A methionine one place from the C terminus marks this site on the DUF3253 domain-containing protein from Labrys. The starting nanobody gathers CDR2, CDR3 and part of its framework around it, while also reaching across a nearby helix end, a strand and adjoining loops. All structures and outcomes here come from computational assessment of the interface, with nothing measured in the laboratory.

Target sequence, possibly one domain of the protein: MVDKDILEQTALRLITALPVGKTLAPADIAQEIAGKASDQWGPLMQPLRRVAVRLAKEGRLVIYRKGQPADPDDFKGVYRLGPVRMD

Starting nanobody: EVQLQASGGGFVQPGGSLRLSCAASGSISRFYAMGWFRQAPGKEREFVSAIRTDDGSKSYYADSVKGRFTISRDNSKNTVYLQMNSLRAEDTATYYCAPPYGSIRSTKSPYWGQGTQVTVSS

A model of the two together, with the target as the first chain:
Amino acid sequence: MVDKDILEQTALRLITALPVGKTLAPADIAQEIAGKASDQWGPLMQPLRRVAVRLAKEGRLVIYRKGQPADPDDFKGVYRLGPVRMD
Amino acid sequence: EVQLQASGGGFVQPGGSLRLSCAASGSISRFYAMGWFRQAPGKEREFVSAIRTDDGSKSYYADSVKGRFTISRDNSKNTVYLQMNSLRAEDTATYYCAPPYGSIRSTKSPYWGQGTQVTVSS
């Protein structure tokens, strides 16, 4: 089982490395940790979502849906992660 | 989890000045930016100012406060300041500091603490 600290550290590291204006798919974070085989990274997706929600509530990242910030307490479906938009 | 405390409010006459402080219990660079917001009774919360708190340095202001308010930061003290000059009655509000959520000028935040009251009256 992957530790919540590894999920957090990987998410924040990859977000920091993003080009300006880009966002990150949660699957990219899971694959960074577990490799590209879906039976290896797939199980990380639910715990990663919980980590992403916690980080958003701590002000450390933004959850995006269809290019717009989403409420960390009330979103469904495909999402992406990124920093606060500066302009 | 970092705690945020706004302080420095008070009563002033029109044309007066106040300096607000937003002290954090930990590093403010983790938020990318810190914002000041205000809310008068019966009105919606509005954006006042924001400053980058990472390695970048840029400040943002609502049109209504440009030229009168100056935001600054001291990352070594984990503190953000709002210098408010030439205060007017319409600046009367409770002032909050919080990291903005989504975009730099957003009035949404993952958390709001108690604010500090600014009252501008004769």

Numbering runs sequentially along each chain and follows no antibody scheme. Every substitution is in the binder. Each design is built on and compared with the best so far, called the working design, and its substitutions carry forward only if predicted binding improves.

## Design 1: Pro100Gly

Pro100, in CDR3, only grazes target Val84. With glycine here, predicted binding is reduced. The new residue brushes target Gly59, and binder Gly102 loses its backbone hydrogen bond to target Tyr64. Proline restricts backbone motion, so it may help by holding the loop in shape.

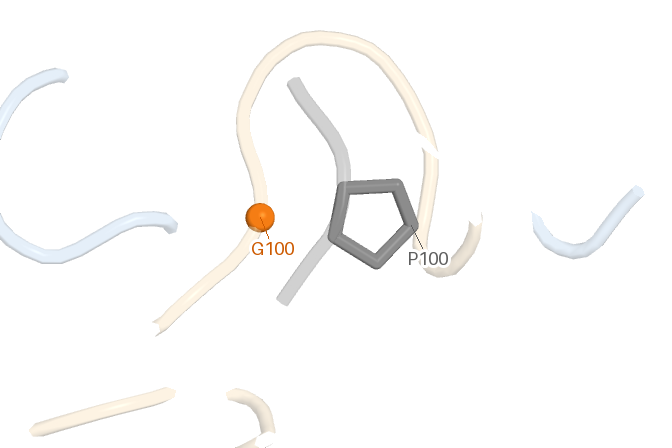
Pro100Gly, with the old residue gray and the new one orange; target residues, blue in other close-ups, are too distant to appear. Here and below, any dashes link polar atoms that lie close in one sampled model; the description keeps to bonds found in a majority of the models.

## Design 2: Phe31Trp

Phe31, in CDR1, lies against target Gly59. Tryptophan improves predicted binding and joins the working design. It still covers Gly59 and adds a hydrogen bond to the backbone of target Glu58, while binder Tyr101 gains contact with target Ala56. Glycine leaves the main chain exposed, which probably suits a broad ring carrying its own hydrogen-bond donor.

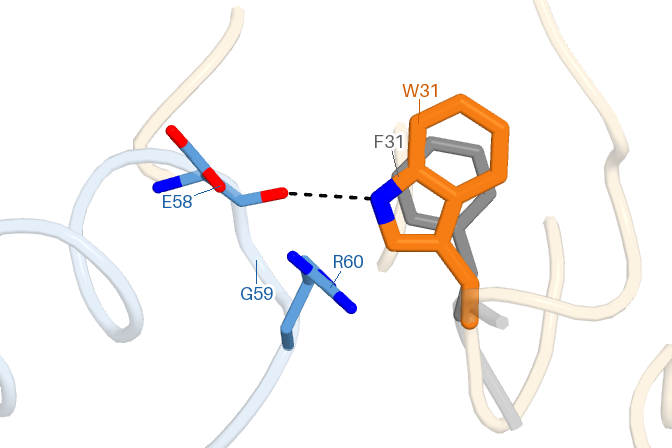
Phe31Trp beside target Glu58, Gly59 and Arg60.

## Design 3: Arg30Gln, Gly102Leu and Ile104Met

Arg30, in CDR1, sits near the like charge of target Arg60. In CDR3, Gly102 and Ile104 form backbone-to-backbone hydrogen bonds with target Arg85; the glycine also bonds to target Tyr64, and the isoleucine touches target Met86. Predicted binding is greatly reduced. No reliable binding arrangement emerges, so contacts cannot show which substitution is responsible.

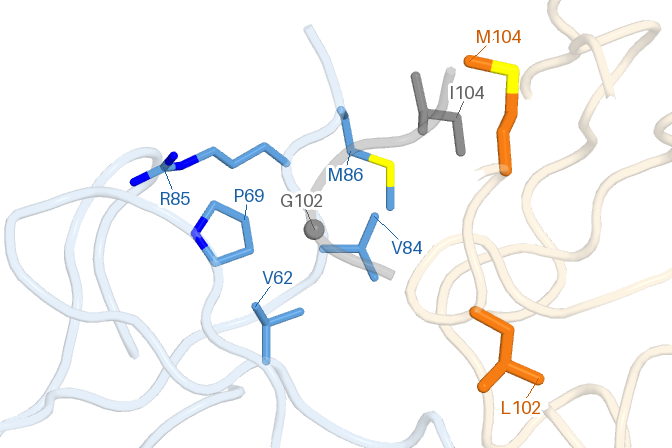
Gly102Leu and Ile104Met laid onto the working design's pose, near target Val62, Pro69, Arg85 and Met86.

## Design 4: Tyr32Phe

Tyr32, in CDR1, rests on target Pro83, Val84 and Met86. Removing its hydroxyl leaves predicted binding essentially unchanged, so tyrosine stays. Phenylalanine keeps the Pro83 and Val84 contacts, suggesting that this nonpolar patch has little use for the hydroxyl.

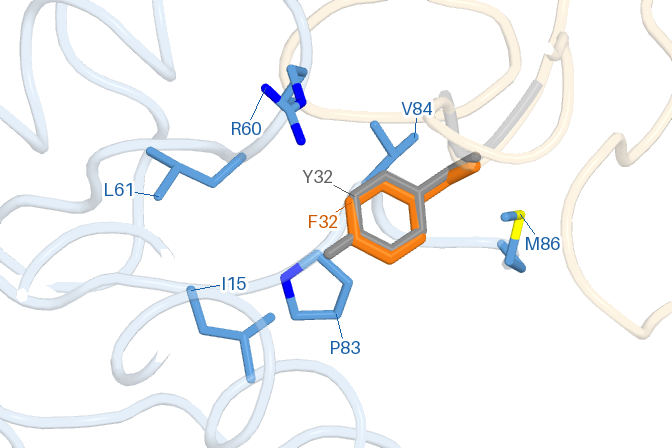
Tyr32Phe with target Pro83, Val84 and Met86.

## Design 5: Pro110Lys

Pro110, late in CDR3, leans against target Lys57. Predicted binding improves with lysine, which is carried forward. It keeps that contact, reaches target Pro72 and forms salt bridges with target Asp71 and Asp73. Placing a positive charge beside these acids likely outweighs the loss of the bond between binder Gly102 and target Tyr64.

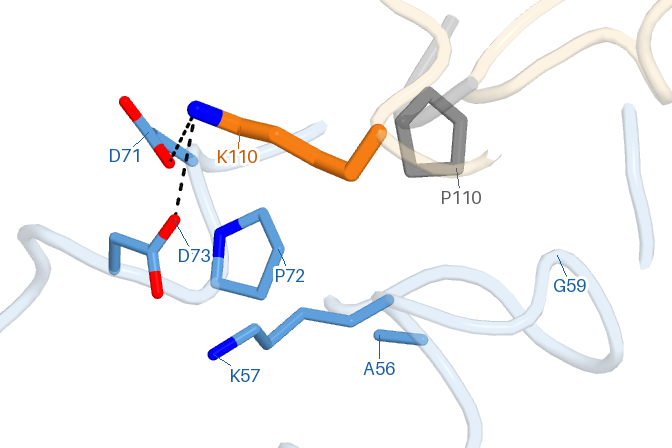
Pro110Lys among target Lys57, Asp71, Pro72 and Asp73.

## Design 6: Ile104Val

Ile104 pairs with the backbone of target Arg85 and touches target Met86. Shortening it to valine makes no clear difference to predicted binding, and isoleucine remains. Both interactions survive, so the extra carbon appears dispensable.

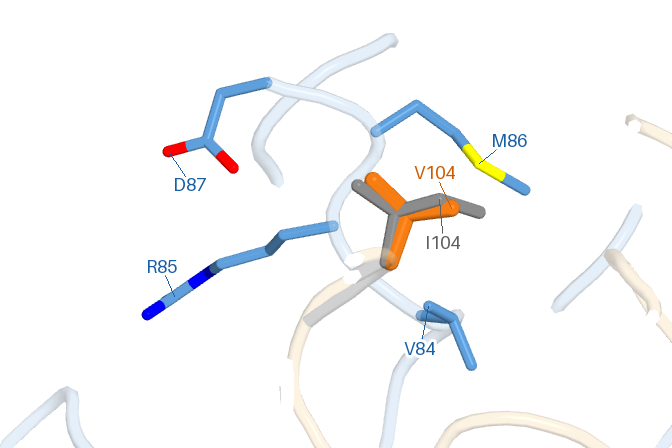
Ile104Val alongside target Val84 through Asp87.

## Design 7: Arg30Tyr, Lys110Ser and Tyr111Asn

Arg30 lies near target Arg60, Lys110 pairs with target Asp71 and Asp73, and Tyr111 in CDR3 rests against target Glu58. Together, the substitutions sharply reduce predicted binding.

Tyr30 hydrogen-bonds to target Glu58 and, through its backbone, Arg60. Ser110 bonds to the backbone of target Lys57, but the salt bridges are gone and Asn111 finds no lasting partner. Those losses plausibly outweigh the new bonds, although the individual effects cannot be separated.

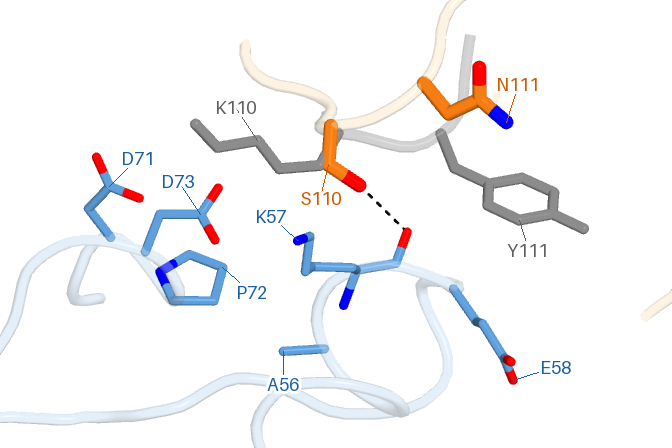
Lys110Ser and Tyr111Asn near target Lys57, Glu58, Asp71 and Asp73.

## Design 8: Arg30Ile, Ser103Glu and Tyr111Lys

Arg30 faces target Arg60, Ser103 in CDR3 skims target Val84 and Arg85, and Tyr111 contacts target Glu58. Predicted binding is improved, and all three substitutions enter the working design.

Ile30 now lies against target Arg60, Glu103 against target Arg85, and Lys111 against target Glu58. Binder Glu1 also meets Glu58, despite their like charges. Better charge matching at the substituted positions may explain the gain, but no new salt bridge appears and none can be credited alone.

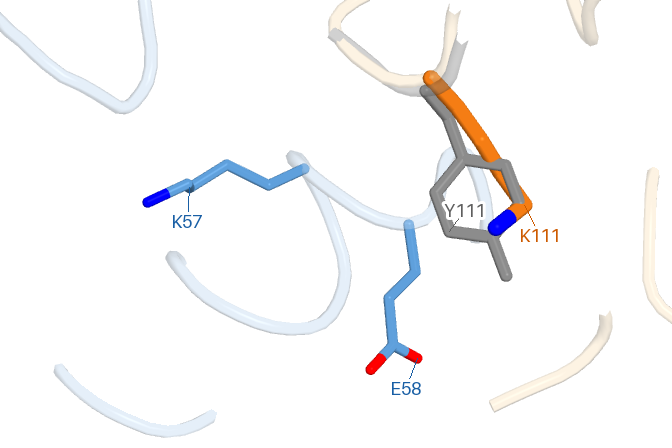
Tyr111Lys beside target Lys57 and Glu58.

## Design 9: Lys58Thr, Gly102Asn and Ile104Trp

The binder's Lys58, in CDR2, has no stable contact with the target. Gly102 and Ile104 bond to the backbone of target Arg85, with Ile104 also touching target Met86. The result is a large reduction in predicted binding.

The nanobody shifts and both bonds to Arg85 disappear. Asn102 instead meets target Pro69 and bonds to the backbone of target Ala70, Trp104 stays on Met86, and Thr58 remains unengaged. Added bulk in CDR3 may disrupt the backbone pairing.

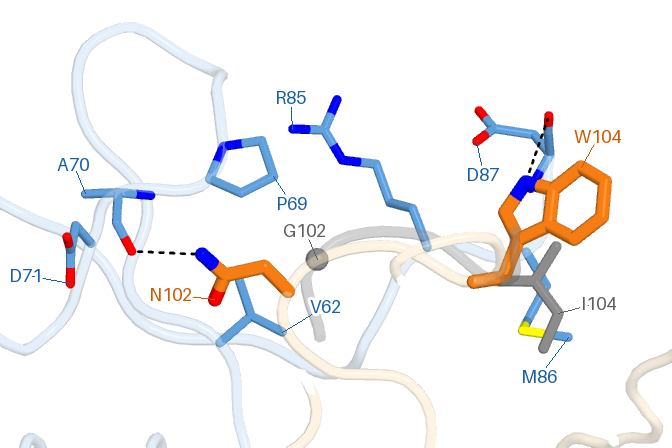
Gly102Asn and Ile104Trp with target Pro69, Ala70, Arg85 and Met86.

## Design 10: Arg52Phe

Arg52, in CDR2, lies along target Met86. Phenylalanine reduces predicted binding. The ring still touches the methionine, but binder framework residue Tyr60 loses its hydrogen bond to that residue's backbone, and binder Lys110 loses its salt bridge to target Asp73. These indirect losses seem to outweigh gains such as a bond from binder Tyr32 to target Thr16.

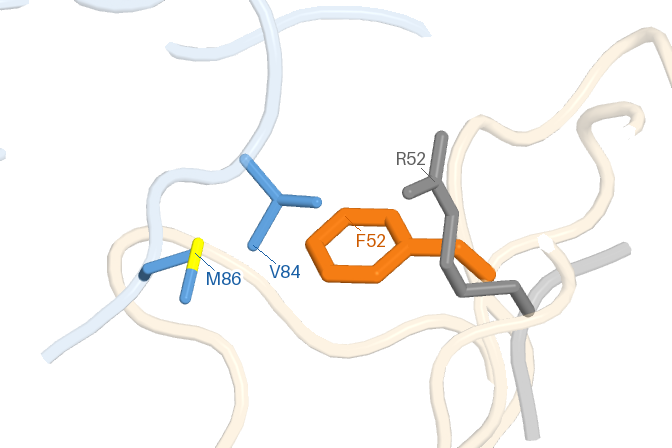
Arg52Phe next to target Val84 and Met86.

## Design 11: Gly102Glu

Gly102 meets target Arg85 backbone to backbone. With glutamate in its place, predicted binding falls steeply. The hydrogen bond persists and the side chain reaches target Pro69, while binder Lys111 leaves target Glu58. Crowding, an unwelcome charge or the loss of glycine's backbone freedom could each be responsible.

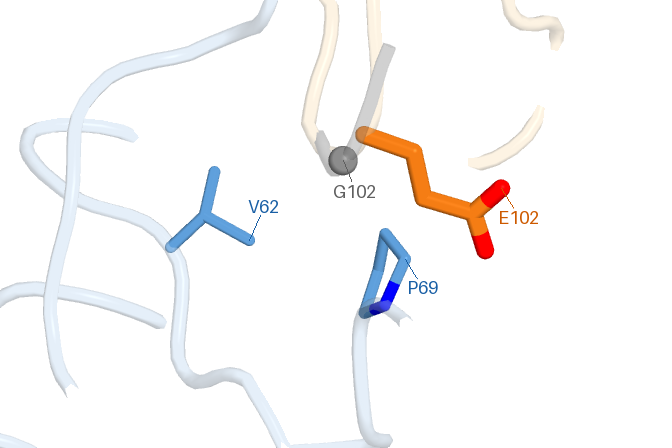
Gly102Glu near target Val62 and Pro69.

## Design 12: Tyr32Phe

In the present working design, Tyr32 covers target Pro83 and Val84. Predicted binding is again about the same with phenylalanine, which is not adopted. Both contacts remain, supporting the inference that the hydroxyl contributes little.

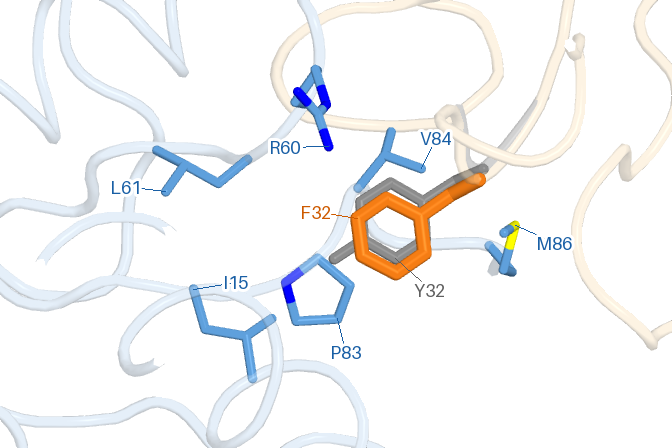
Tyr32Phe amid target Arg60, Pro83 and Val84.

## Design 13: Gly102Arg

Arginine replaces the glycine paired with the backbone of target Arg85. Predicted binding is greatly reduced. Arg102 keeps that bond and adds a salt bridge to target Asp71, but the nanobody moves and its Ile30 parts from target Arg60. Since both charges fare badly here, limited room or a need for glycine's flexibility is the likelier explanation.

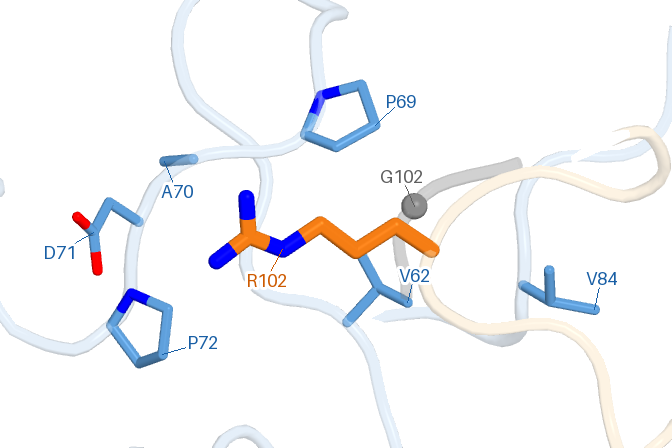
Gly102Arg with target Val62, Pro69 and Asp71.

## Design 14: Ile30Arg

Ile30 rests against target Arg60. Restoring the original arginine leaves predicted binding effectively unchanged, so isoleucine stays. Arg30 also touches Arg60 despite their shared charge. This suggests that the gain in design 8 comes mainly from Ser103Glu, Tyr111Lys or both.

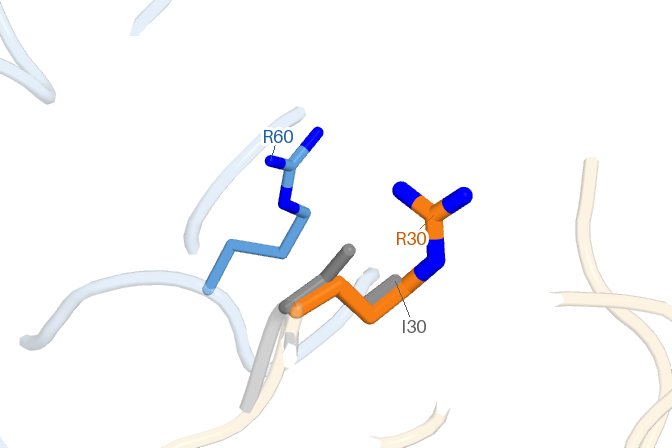
Ile30Arg beside target Arg60.

## Design 15: Tyr101Met

Tyr101, in CDR3, nestles among target Ala56, Val62 and Pro72 and hydrogen-bonds to the backbones of target Ile63 and Ala70. Methionine brings a large drop in predicted binding. It contacts only target Gly59, and binder Tyr60 loses its bond to target Met86. A flexible nonpolar chain apparently cannot replace a rigid ring with a polar tip.

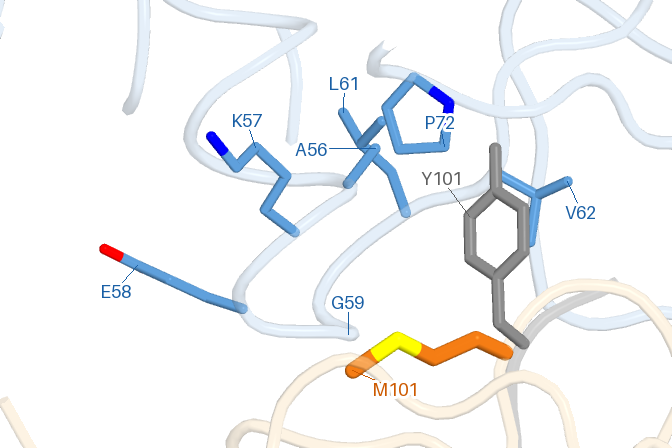
Tyr101Met among target Ala56, Gly59, Val62 and Pro72.

## Design 16: Ile104Val

Ile104, now next to binder Glu103, still bonds to target Arg85 and touches target Met86. Predicted binding holds steady with valine, and the working design is retained. The same interactions persist, as expected when a bond uses the backbone and the side chains are so similar.

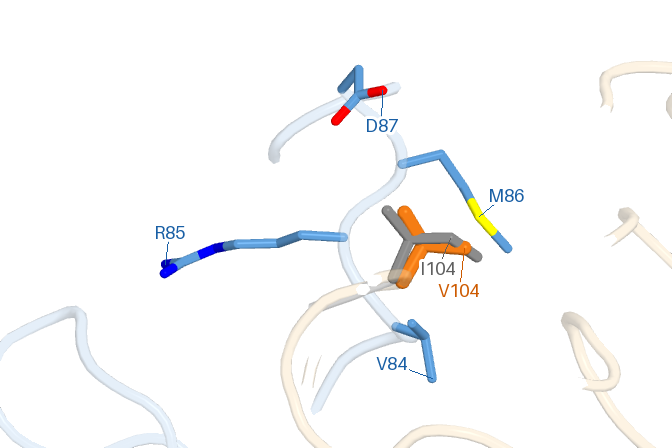
Ile104Val near target Arg85 and Met86.

## Design 17: Tyr32Leu

The ring of Tyr32 sits on target Pro83 and Val84. Exchanging it for leucine leaves predicted binding much as it is, so tyrosine is kept. Leucine holds both contacts and adds target Met86. This position seems to need nonpolar surface, which need not be aromatic.

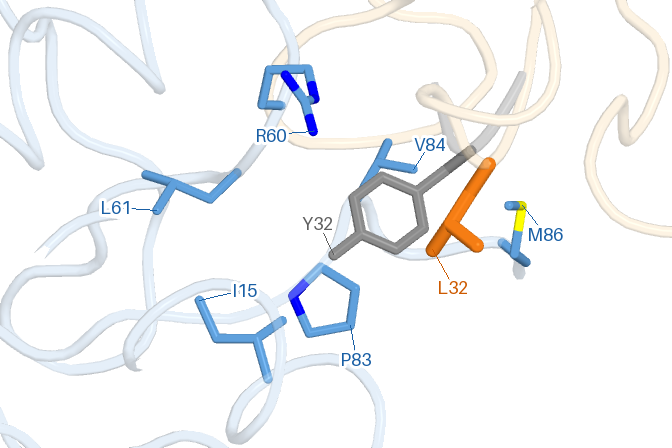
Tyr32Leu with target Pro83, Val84 and Met86.

## Design 18: Tyr32Phe, Asp54Leu and Tyr101Asn

Tyr32 contacts target Pro83 and Val84, Asp54 in CDR2 just reaches target Met86, and Tyr101 is hydrogen-bonded in its niche by target Val62 and Pro72. Predicted binding is strongly reduced.

Phe32 trades Val84 for target Ile15, Thr16 and Arg60, and Leu54 grazes Thr16. Asn101 makes no lasting contact, and binder Lys110 slips off target Lys57 and Pro72. Losing Tyr101 is the likeliest cause, since Tyr32Phe alone is neutral, though Asp54Leu may contribute.

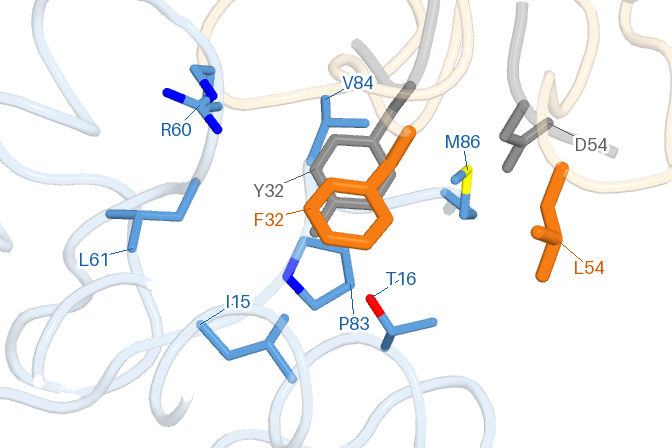
Tyr32Phe and Asp54Leu near target Ile15, Thr16, Arg60 and Pro83.

## Design 19: Tyr101Ile

Tyr101 links the backbones of target Ile63 and Ala70 while touching target Ala56, Val62 and Pro72. Isoleucine reduces predicted binding severely. It only brushes target Ala56, Lys57 and Gly59, and the hydrogen bonds vanish. Like methionine, it probably lacks the shape and polar reach this niche requires.

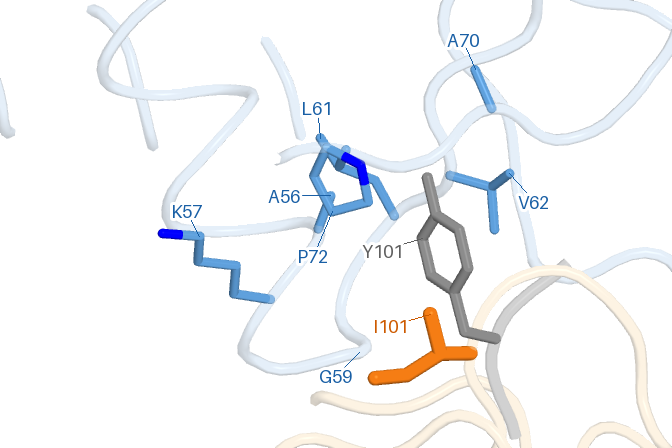
Tyr101Ile among target Ala56, Val62, Ala70 and Pro72.

## The final design and the target's preferences

The best overall is design 8, which carries Arg30Ile, Phe31Trp, Ser103Glu, Pro110Lys and Tyr111Lys. Its predicted binding is greatly improved over the start, and its interface is modelled with confidence.

Final sequence: EVQLQASGGGFVQPGGSLRLSCAASGSISIWYAMGWFRQAPGKEREFVSAIRTDDGSKSYYADSVKGRFTISRDNSKNTVYLQMNSLRAEDTATYYCAPPYGEIRSTKSKKWGQGTQVTVSS

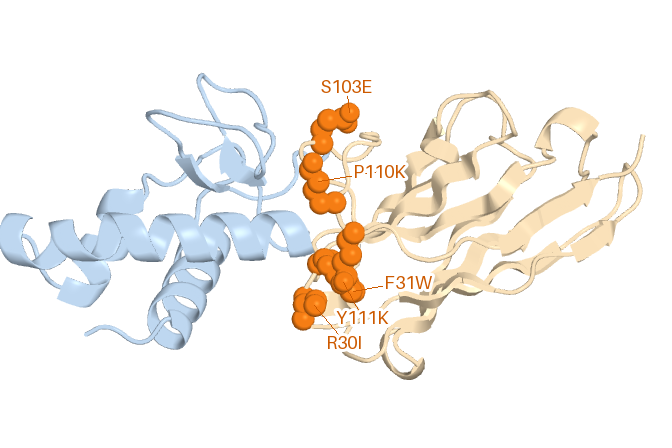
The whole final complex, with the target pale blue, the binder pale orange and side chains that differ from the start as orange spheres.

The predictions favor an interface built around CDR3. Binder position 101 calls for tyrosine, with its ring against target Val62 and Pro72 and its hydroxyl within reach of the target backbone. Position 102 calls for glycine, which pairs with the backbone of target Arg85 alongside isoleucine or valine at 104.

Around this core, they favor tryptophan at 31 over target Gly59, lysine at 110 beside target Asp71 and Asp73, and keeping binder Pro100 and Arg52. Binder Glu103 and Lys111 face opposite charges and appear useful, though their separate contributions are unknown. Position 30 accepts isoleucine or arginine, and position 32 accepts tyrosine, phenylalanine or leucine.

The predictions argue against adding a side chain at 102, replacing Tyr101 with a smaller or purely nonpolar residue, or giving up the positive charge at 110, even when the replacement offers new contacts.